# A nanobody against acylphosphatase

Acylphosphatase is a small enzyme that hydrolyses acyl phosphates. The site considered here combined a helical face rich in methionine with nearby loops and the edge of a strand.

Target sequence: MEKLRMNVQGRVQGVGFRYMTKMVADQLGVTGSVRNEDDGSVSITAIAPEDIMETFIKKIKDSPSPAGRVTYVDIQEDPLLEETEQFKVIQ

Starting nanobody (VHH): QWQLVESGGGLVQAGGSLRLSCTASGFISSLDGVGWYRQTAGNEREWVAFILSDGTTNYADSVKGRFTISRDNAKNTVYLQMNSLKPEDTAVYYCAAHSLSARRGSWGQGTPVTVSS

Here is the predicted structure of the unmutated complex.
């Protein structure tokens, strides 16, 4: 199981990005969270096996929302992430 | 690759209602989700509402309580019911499909909505 934090920059707020990220995560079996940040970025926590995580990251970089555009993704491991049973959209 | 066609736009007075339709080239029941978006002149598209294959709906804060998204699989159509329309709802409205395999579809022409004061 990989445990990652991601900060996603681009046109990622006001475009349905969080909700479509949850749809992708649920379909792949990724758990964690997604939230908007005050600086216009989106933060994601993700827990999944390596191959599933690779697919998830690719989907995020290509923008889950057709109205969105991802310009940069910062990815850091966080082994302290608590395992959860679902992927949540956080306000 | 999916094609979605928008219809139902027009001119309406503030406080009025319109229902937009989004009809797919394939079976809409095979999509993971369908969303409505809108674009005003000089701005990028913004998200309005989304309906998932299981019927779950989500709305942008600006339209909650006024707009309702729904799906009729028998008519192969997703609807956006827009009530209590305001001049700021004036835009070209687009629908788009989402699935893991078909996300890369092109935008349609959209359906213009004008809300007069």
């Amino acid at each position: 199981m990989e445990k990652l934090r991601m900060n996603v920059q681009g046109r990622v707020q006001g475009v349905g990005f969080r909700y479509m990220t949850k749809m992708v995560a649920d379909q792949l079996g990724v758990t964690g969270s997604v939230r908007n940040e005050d600086d216009g970025s989106v933060s994601i926590t993700a827990i999944a096996p390596e191959d599933i995580m690779e697919t998830f990251i690719k989907k995020i970089k290509d923008s889950p929302s057709p109205a969105g555009r991802v310009t940069y993704v910062d990815i850091q491991e966080d082994p302290l992430l608590e395992e959860t049973e679902q992927f949540k959209v956080i306000q | 690759q999916w094609q979605l066609v928008e219809s139902g736009g027009g001119l309406v007075q503030a406080g009025g209602s319109l229902r937009l339709s989004c009809t797919a080239s394939g079976f809409i029941s095979s999509l993971d989700g369908v969303g409505w978006y809108r674009q005003t002149a000089g701005n990028e598209r913004e998200w309005v509402a989304f309906i998932l294959s299981d019927g779950t709906t989500n709305y942008a804060d600006s339209v909650k309580g006024r707009f309702t998204i729904s799906r009729d699989n028998a008519k192969n159509t997703v609807y956006l019911q827009m009530n209590s329309l305001k001049p700021e709802d004036t835009a070209v409205y687009y629908c788009a499909a989402h699935s893991l395999s078909a996300r890369r579809g092109s935008w349609g022409q959209g359906t213009p909505v004008t809300v007069s004061s």

Every structure and effect described here was computed, and none was measured. Residues are numbered sequentially along each chain, without an antibody numbering scheme.

In the starting design, the nanobody's three binding loops, the CDRs, covered the target's helical residues Tyr19, Met20, Met23 and Gln27, while its framework met target Arg11 and the loops around Gly14 and Pro66. Each variant was made from, and compared with, the working design, meaning the best one so far.

## The CDRs over the methionines

Variant 1 combined D32R in CDR1, F50I in CDR2, and A96M and H98V in CDR3, and was predicted to be severely damaging. Binder Asp32 had hydrogen-bonded to target Gln27, Phe50 had rested on target Met20 and Met23, and His98 had hydrogen-bonded to the backbone of target Pro64. The variant could not be placed reliably on the target, so the fate of each contact was unknown.

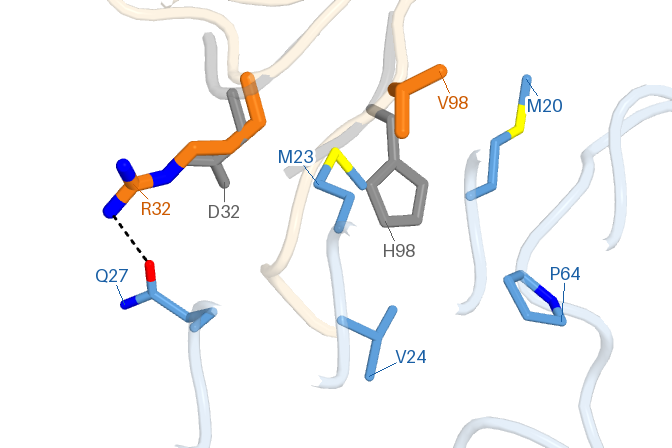
H98V and D32R are shown near target Met23, Gln27 and Pro64, with old side chains gray, new ones orange and target residues blue. These views use one predicted model apiece and draw its polar contacts as dashes; the text counts only contacts that most of the models share.

With N58L in CDR2 and H98F, variant 2 had lower predicted affinity. Leucine lay against target Tyr19, as asparagine had. Phenylalanine reached both methionines but lacked the ring nitrogen needed for the hydrogen bond to target Pro64, and binder Asp32 lost its packing against target Gln27. Either loss may have contributed.

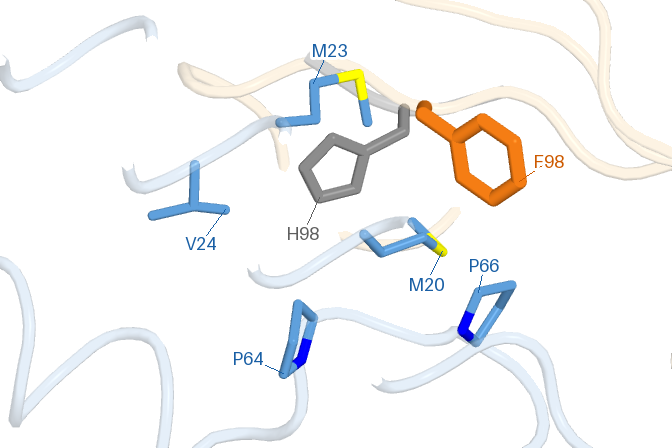
H98F is shown with target Met20, Met23, Val24, Pro64 and Pro66.

Variant 3 paired G33I in CDR1 with N58I and was predicted to be damaging. Binder Ile33 contacted both methionines, where glycine had only grazed target Met23, and Ile58 stayed on target Tyr19. Despite some gains elsewhere, binder Asp32 lost its hold on target Gln27, and Phe50 left target Met23. The branched side chain may have made its contacts at its neighbours' expense.

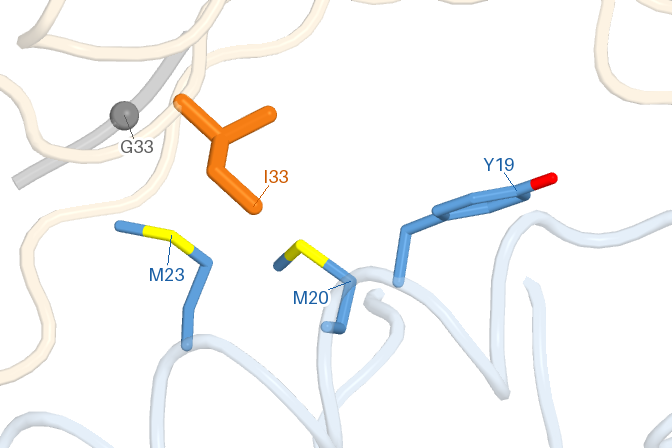
G33I is shown beside target Tyr19, Met20 and Met23.

Predicted affinity was far lower for variant 4, which carried F50P and A96D. No dependable binding geometry emerged. Proline removed an aromatic ring from the methionines and could have distorted the strand, while aspartate put a charge where alanine had brushed the nonpolar ring of target Pro66. The starting nanobody remained the working design.

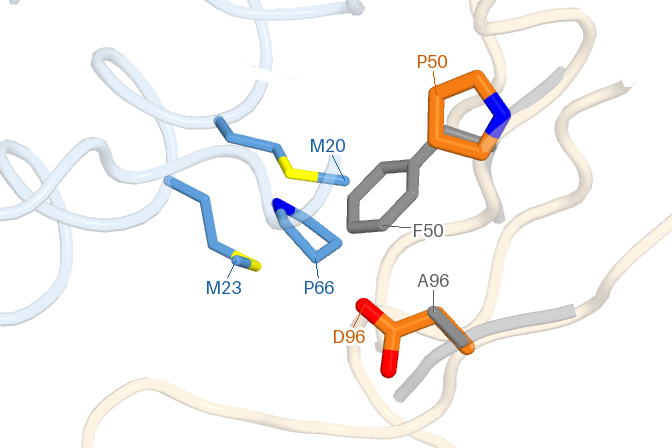
F50P and A96D are laid onto the earlier design's pose, near target Met20, Met23 and Pro66.

Variant 5 introduced L52F in CDR2 and H98T, a pair predicted to be advantageous. Binder Leu52 had reached only target Met23, whereas Phe52 spanned both methionines. Thr98 also touched both, giving up the hydrogen bond to target Pro64, which was therefore dispensable in this setting. Binder Phe50 exchanged target Met23 for Gly16 and Tyr19. Aromatic rings suit methionine's flexible, polarizable side chain, which may explain the gain, although neither substitution was tested alone. Both entered the working design.

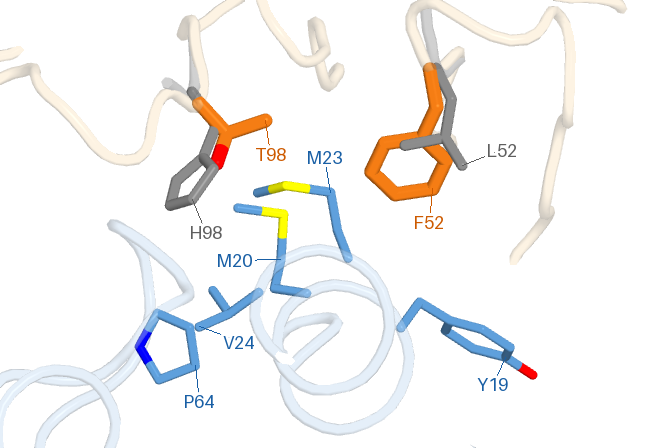
H98T and L52F are shown with target Tyr19, Met20, Met23 and Pro64.

## The helical face and its polar rim

In variant 6, D32N and T98F were predicted to be tolerated, leaving affinity about level. Binder Asn32 preserved the hydrogen bond to target Gln27, suggesting that this contact did not require a negative charge. Phe98 kept both methionines and added target Val24. With no clear gain, neither substitution was retained.

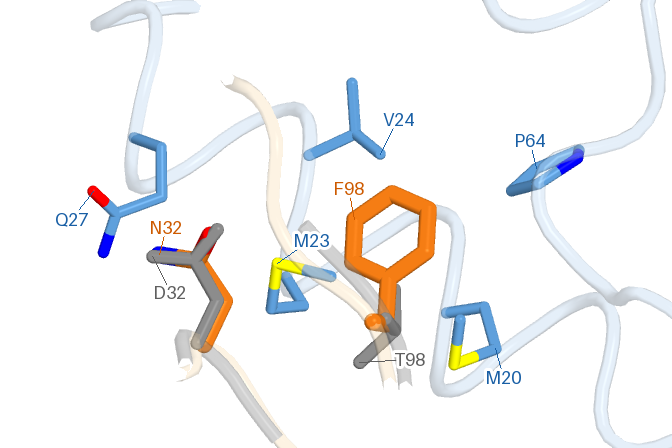
T98F and D32N are shown with target Met20, Met23, Val24 and Gln27.

Variant 7 carried V34I, F52L, N58L and R104P, and its predicted affinity was much lower. Binder Val34 in CDR1 had made no lasting contact, and Arg104 in CDR3 had only skimmed target Asp62 and Ser63. The modelled complex was too uncertain to read. Removing the Phe52 ring from the methionines and constraining CDR3 with proline were both plausible costs.

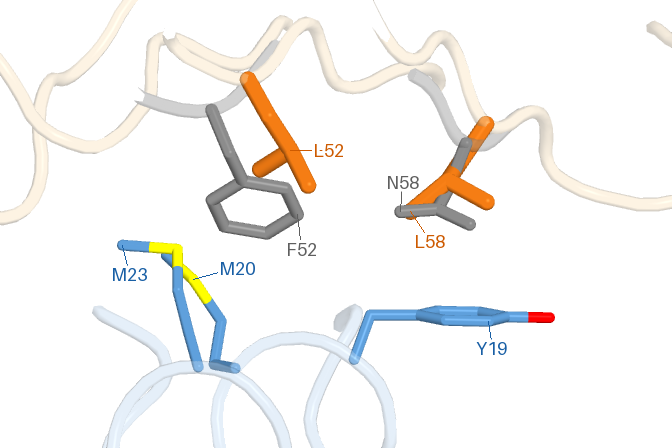
F52L and N58L are shown beside target Tyr19, Met20 and Met23.

Together, D32E, N58D, A96K and R104Y were predicted to be severely damaging in variant 8. They lengthened the partner of target Gln27, introduced charges beside target Tyr19 and Pro66, and removed a positive charge near target Asp62. Burying an unpaired charge is generally costly, but without a trustworthy structure the cause remained open.

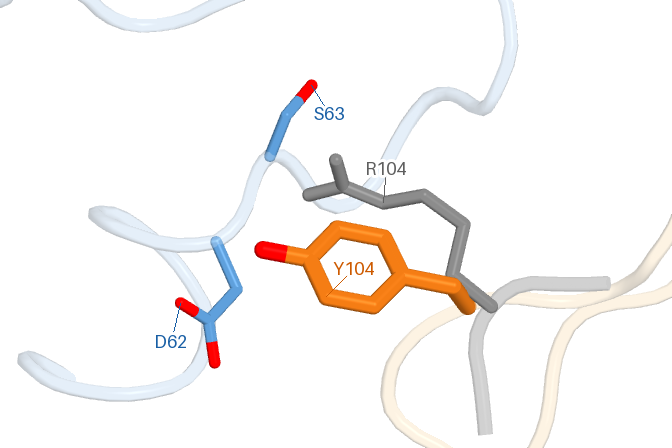
R104Y is shown near target Asp62 and Ser63.

## Between the helix and the loops

Variant 9 brought G33W, S53R, N58V and R103S, and predicted affinity was higher. Binder Gly33 had made no steady contact, whereas Trp33 bridged target Met20, Met23 and Pro66. Val58 stayed against target Tyr19, and positions 53 in CDR2 and 103 in CDR3 had no stable partner before or after.

Binder Phe52 and Thr98 gave up target Met20, and Phe50 left target Tyr19, but framework Tyr37 gained hydrogen bonds to target Ser65 and the Val15 backbone. The broad, flat indole may have fitted between helix and loop in a way isoleucine could not, though its contribution was not isolated. All four substitutions were carried forward.

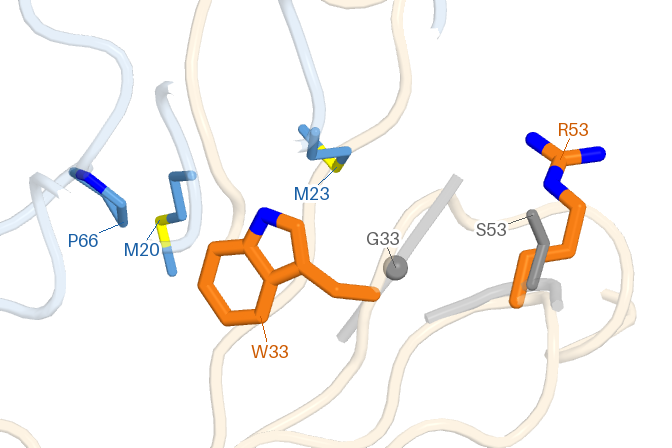
G33W and S53R are shown with target Met20, Met23 and Pro66.

V34I and R104G, in variant 10, left predicted affinity essentially unchanged. Neither position engaged the target steadily with its old or new side chain, which probably explains the tolerance. The working design stayed as it was.

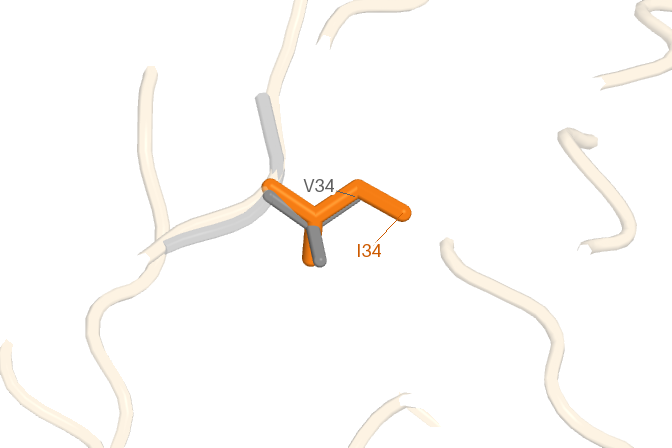
V34I is shown with no target residue close enough to be drawn.

## Along the helix from Tyr19 to Gln27 of the target

Variant 11 combined D32L, F50I, V58Y and L100Y and had far lower predicted affinity. Binder Leu32 still touched target Gln27 but had no polar group to hydrogen-bond with it. Ile50 kept target Met20 and lost Gly16, and framework Trp47 lost its packing against target Gly14. The new tyrosines, at 58 and at 100 in CDR3, kept the existing partners, target Tyr19 and Gln27. The lost hydrogen bond and looser fit against the glycines were likely contributors.

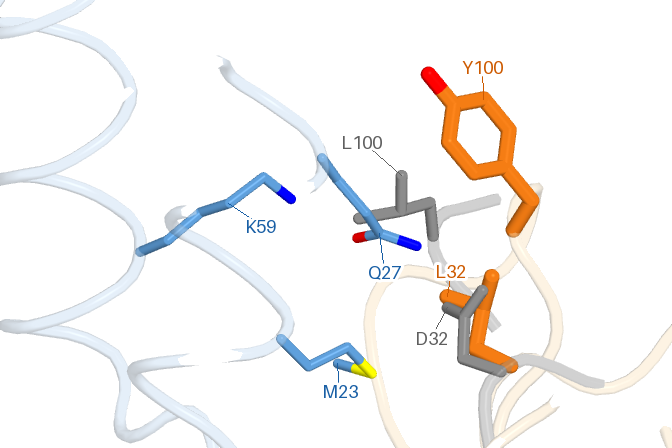
D32L and L100Y are shown near target Met23, Gln27 and Lys59.

The set D32E, W33G, L100R and A102S, variant 12, was predicted to be highly damaging, and no convincing arrangement of the complex was found. Losing the tryptophan bridge was a plausible cause, but both binder residues facing target Gln27 had changed as well. Ala102 in CDR3 had no regular contact to lose.

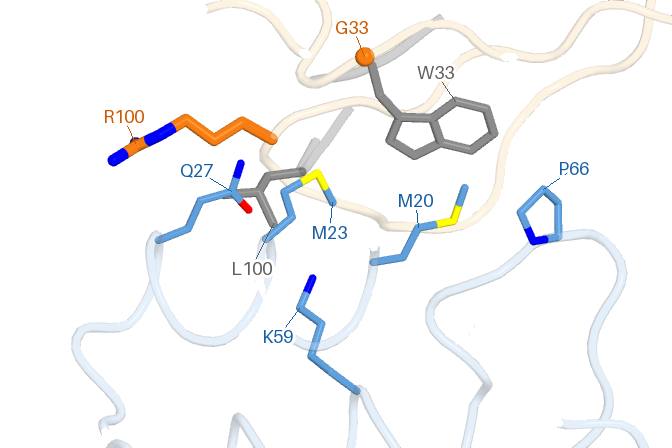
L100R and W33G are laid onto the earlier design's pose, with target Met20, Met23, Gln27, Lys59 and Pro66.

For variant 13, with D32Q, F50L and V58I, predicted affinity was much lower. Binder Gln32 kept the hydrogen bond to target Gln27 but no longer lay against Met23, and binder Leu100 lost its contact with Gln27. Leu50, like isoleucine before it, missed target Gly16, while Ile58 remained on target Tyr19. Preserving the hydrogen bond was apparently insufficient when the surrounding packing loosened.

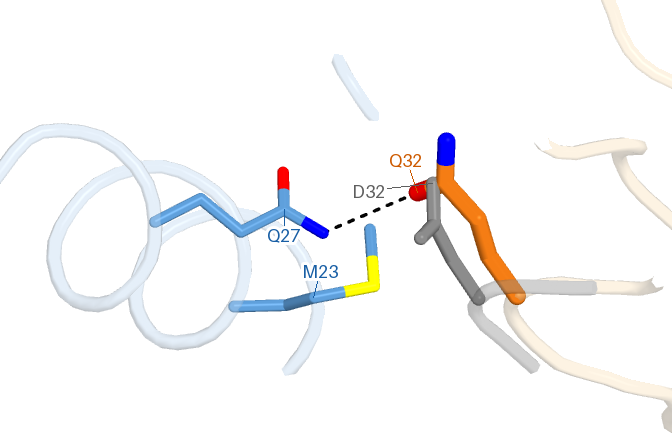
D32Q is shown beside target Met23 and Gln27.

Variant 14, containing W33G, F52I, V58F and L100R, was predicted to be severely damaging. Binder Gly33 and Ile52 only grazed target Met23, and framework Tyr37 lost its hydrogen bonds to target Val15 and Ser65. Those bonds had appeared with Trp33 and now vanished with it, suggesting that the tryptophan helped seat the framework. Phe58 kept target Tyr19, and Arg100 added a backbone hydrogen bond to target Lys59, but these did not compensate.

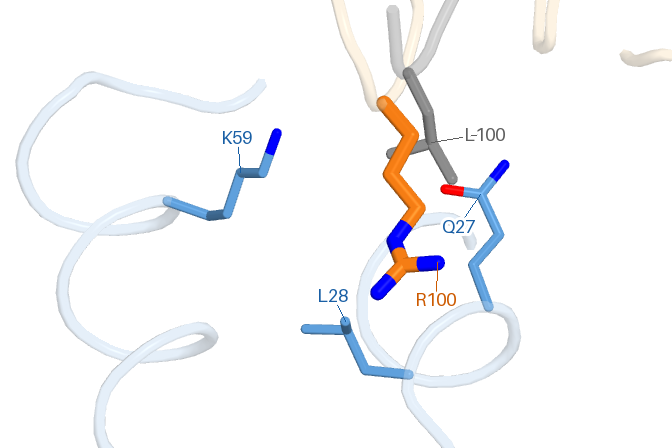
L100R is shown with target Gln27, Leu28 and Lys59.

## CDR3 and the target's Pro66 loop

T57L, S99R and G105A made up variant 15 and were predicted to be advantageous. Binder Ala105 in CDR3 packed against target Pro66, which glycine had merely brushed. Leu57 in CDR2 and Arg99 in CDR3, like their predecessors, made no steady contact. Elsewhere, binder Phe52 regained target Met20, and framework Trp107 lost target Ala67. A methyl group against the proline ring offered the simplest explanation, though the other substitutions could have acted indirectly. All three joined the working design.

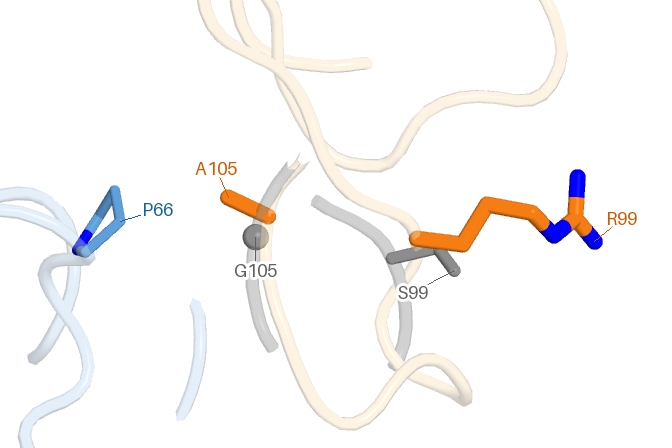
G105A and S99R are shown with target Pro66.

Variant 16 carried D32S, V58R, L100H and A105W, and predicted affinity was far lower. Binder Trp105 spread across target Pro64, Ser65 and Pro66, yet Ser32 and His100 scarcely reached target Gln27. Arg58 stayed on target Tyr19, while binder Phe52 lost that contact. Wider coverage of the loop seemingly could not make up for a poorer fit on the helix, and the variant was set aside.

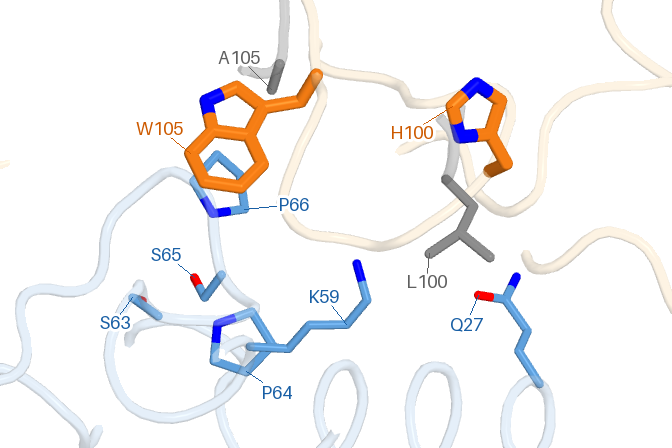
A105W and L100H are shown with target Gln27, Lys59 and Ser63 through Pro66.

## The whole interface

The best design was variant 15, whose predicted affinity was far higher than that of the start and whose interface was modelled with confidence. It carried G33W, L52F, S53R, T57L, N58V, H98T, S99R, R103S and G105A.

Final sequence: QWQLVESGGGLVQAGGSLRLSCTASGFISSLDWVGWYRQTAGNEREWVAFIFRDGTLVYADSVKGRFTISRDNAKNTVYLQMNSLKPEDTAVYYCAATRLSASRASWGQGTPVTVSS

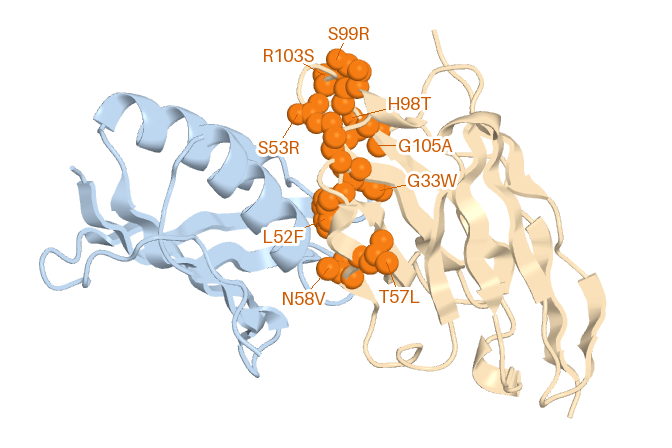
The final complex is shown with the target pale blue, the binder pale orange and the side chains that differ from the start as orange spheres.

The predictions favored an aromatic cluster of binder Trp33, Phe50 and Phe52 over target Met20 and Met23, extending to Gly16, Tyr19 and Pro66. At binder position 32 they favored a short hydrogen-bonding partner for target Gln27, aspartate or asparagine, with Leu100 packed alongside. Valine at 58 against target Tyr19 and alanine at 105 against target Pro66 belonged to advantageous sets, and position 98 accommodated threonine or phenylalanine once Phe52 was present. The framework, never varied, supplied the rest: Glu44 and Arg45 met target Arg11, Trp47 lay along the target's Gly14 loop, and Tyr37 and Trp107 covered target Pro66.

Because substitutions always came in groups, the warnings are inferences. The predictions disfavored sets that removed a ring from the aromatic cluster, gave binder position 32 a longer, nonpolar or very small side chain, replaced Leu100, or put bulk or charge at Ala96. Overall, they favored added nonpolar packing when it preserved the hydrogen bond to target Gln27 and the aromatic cover over the methionines.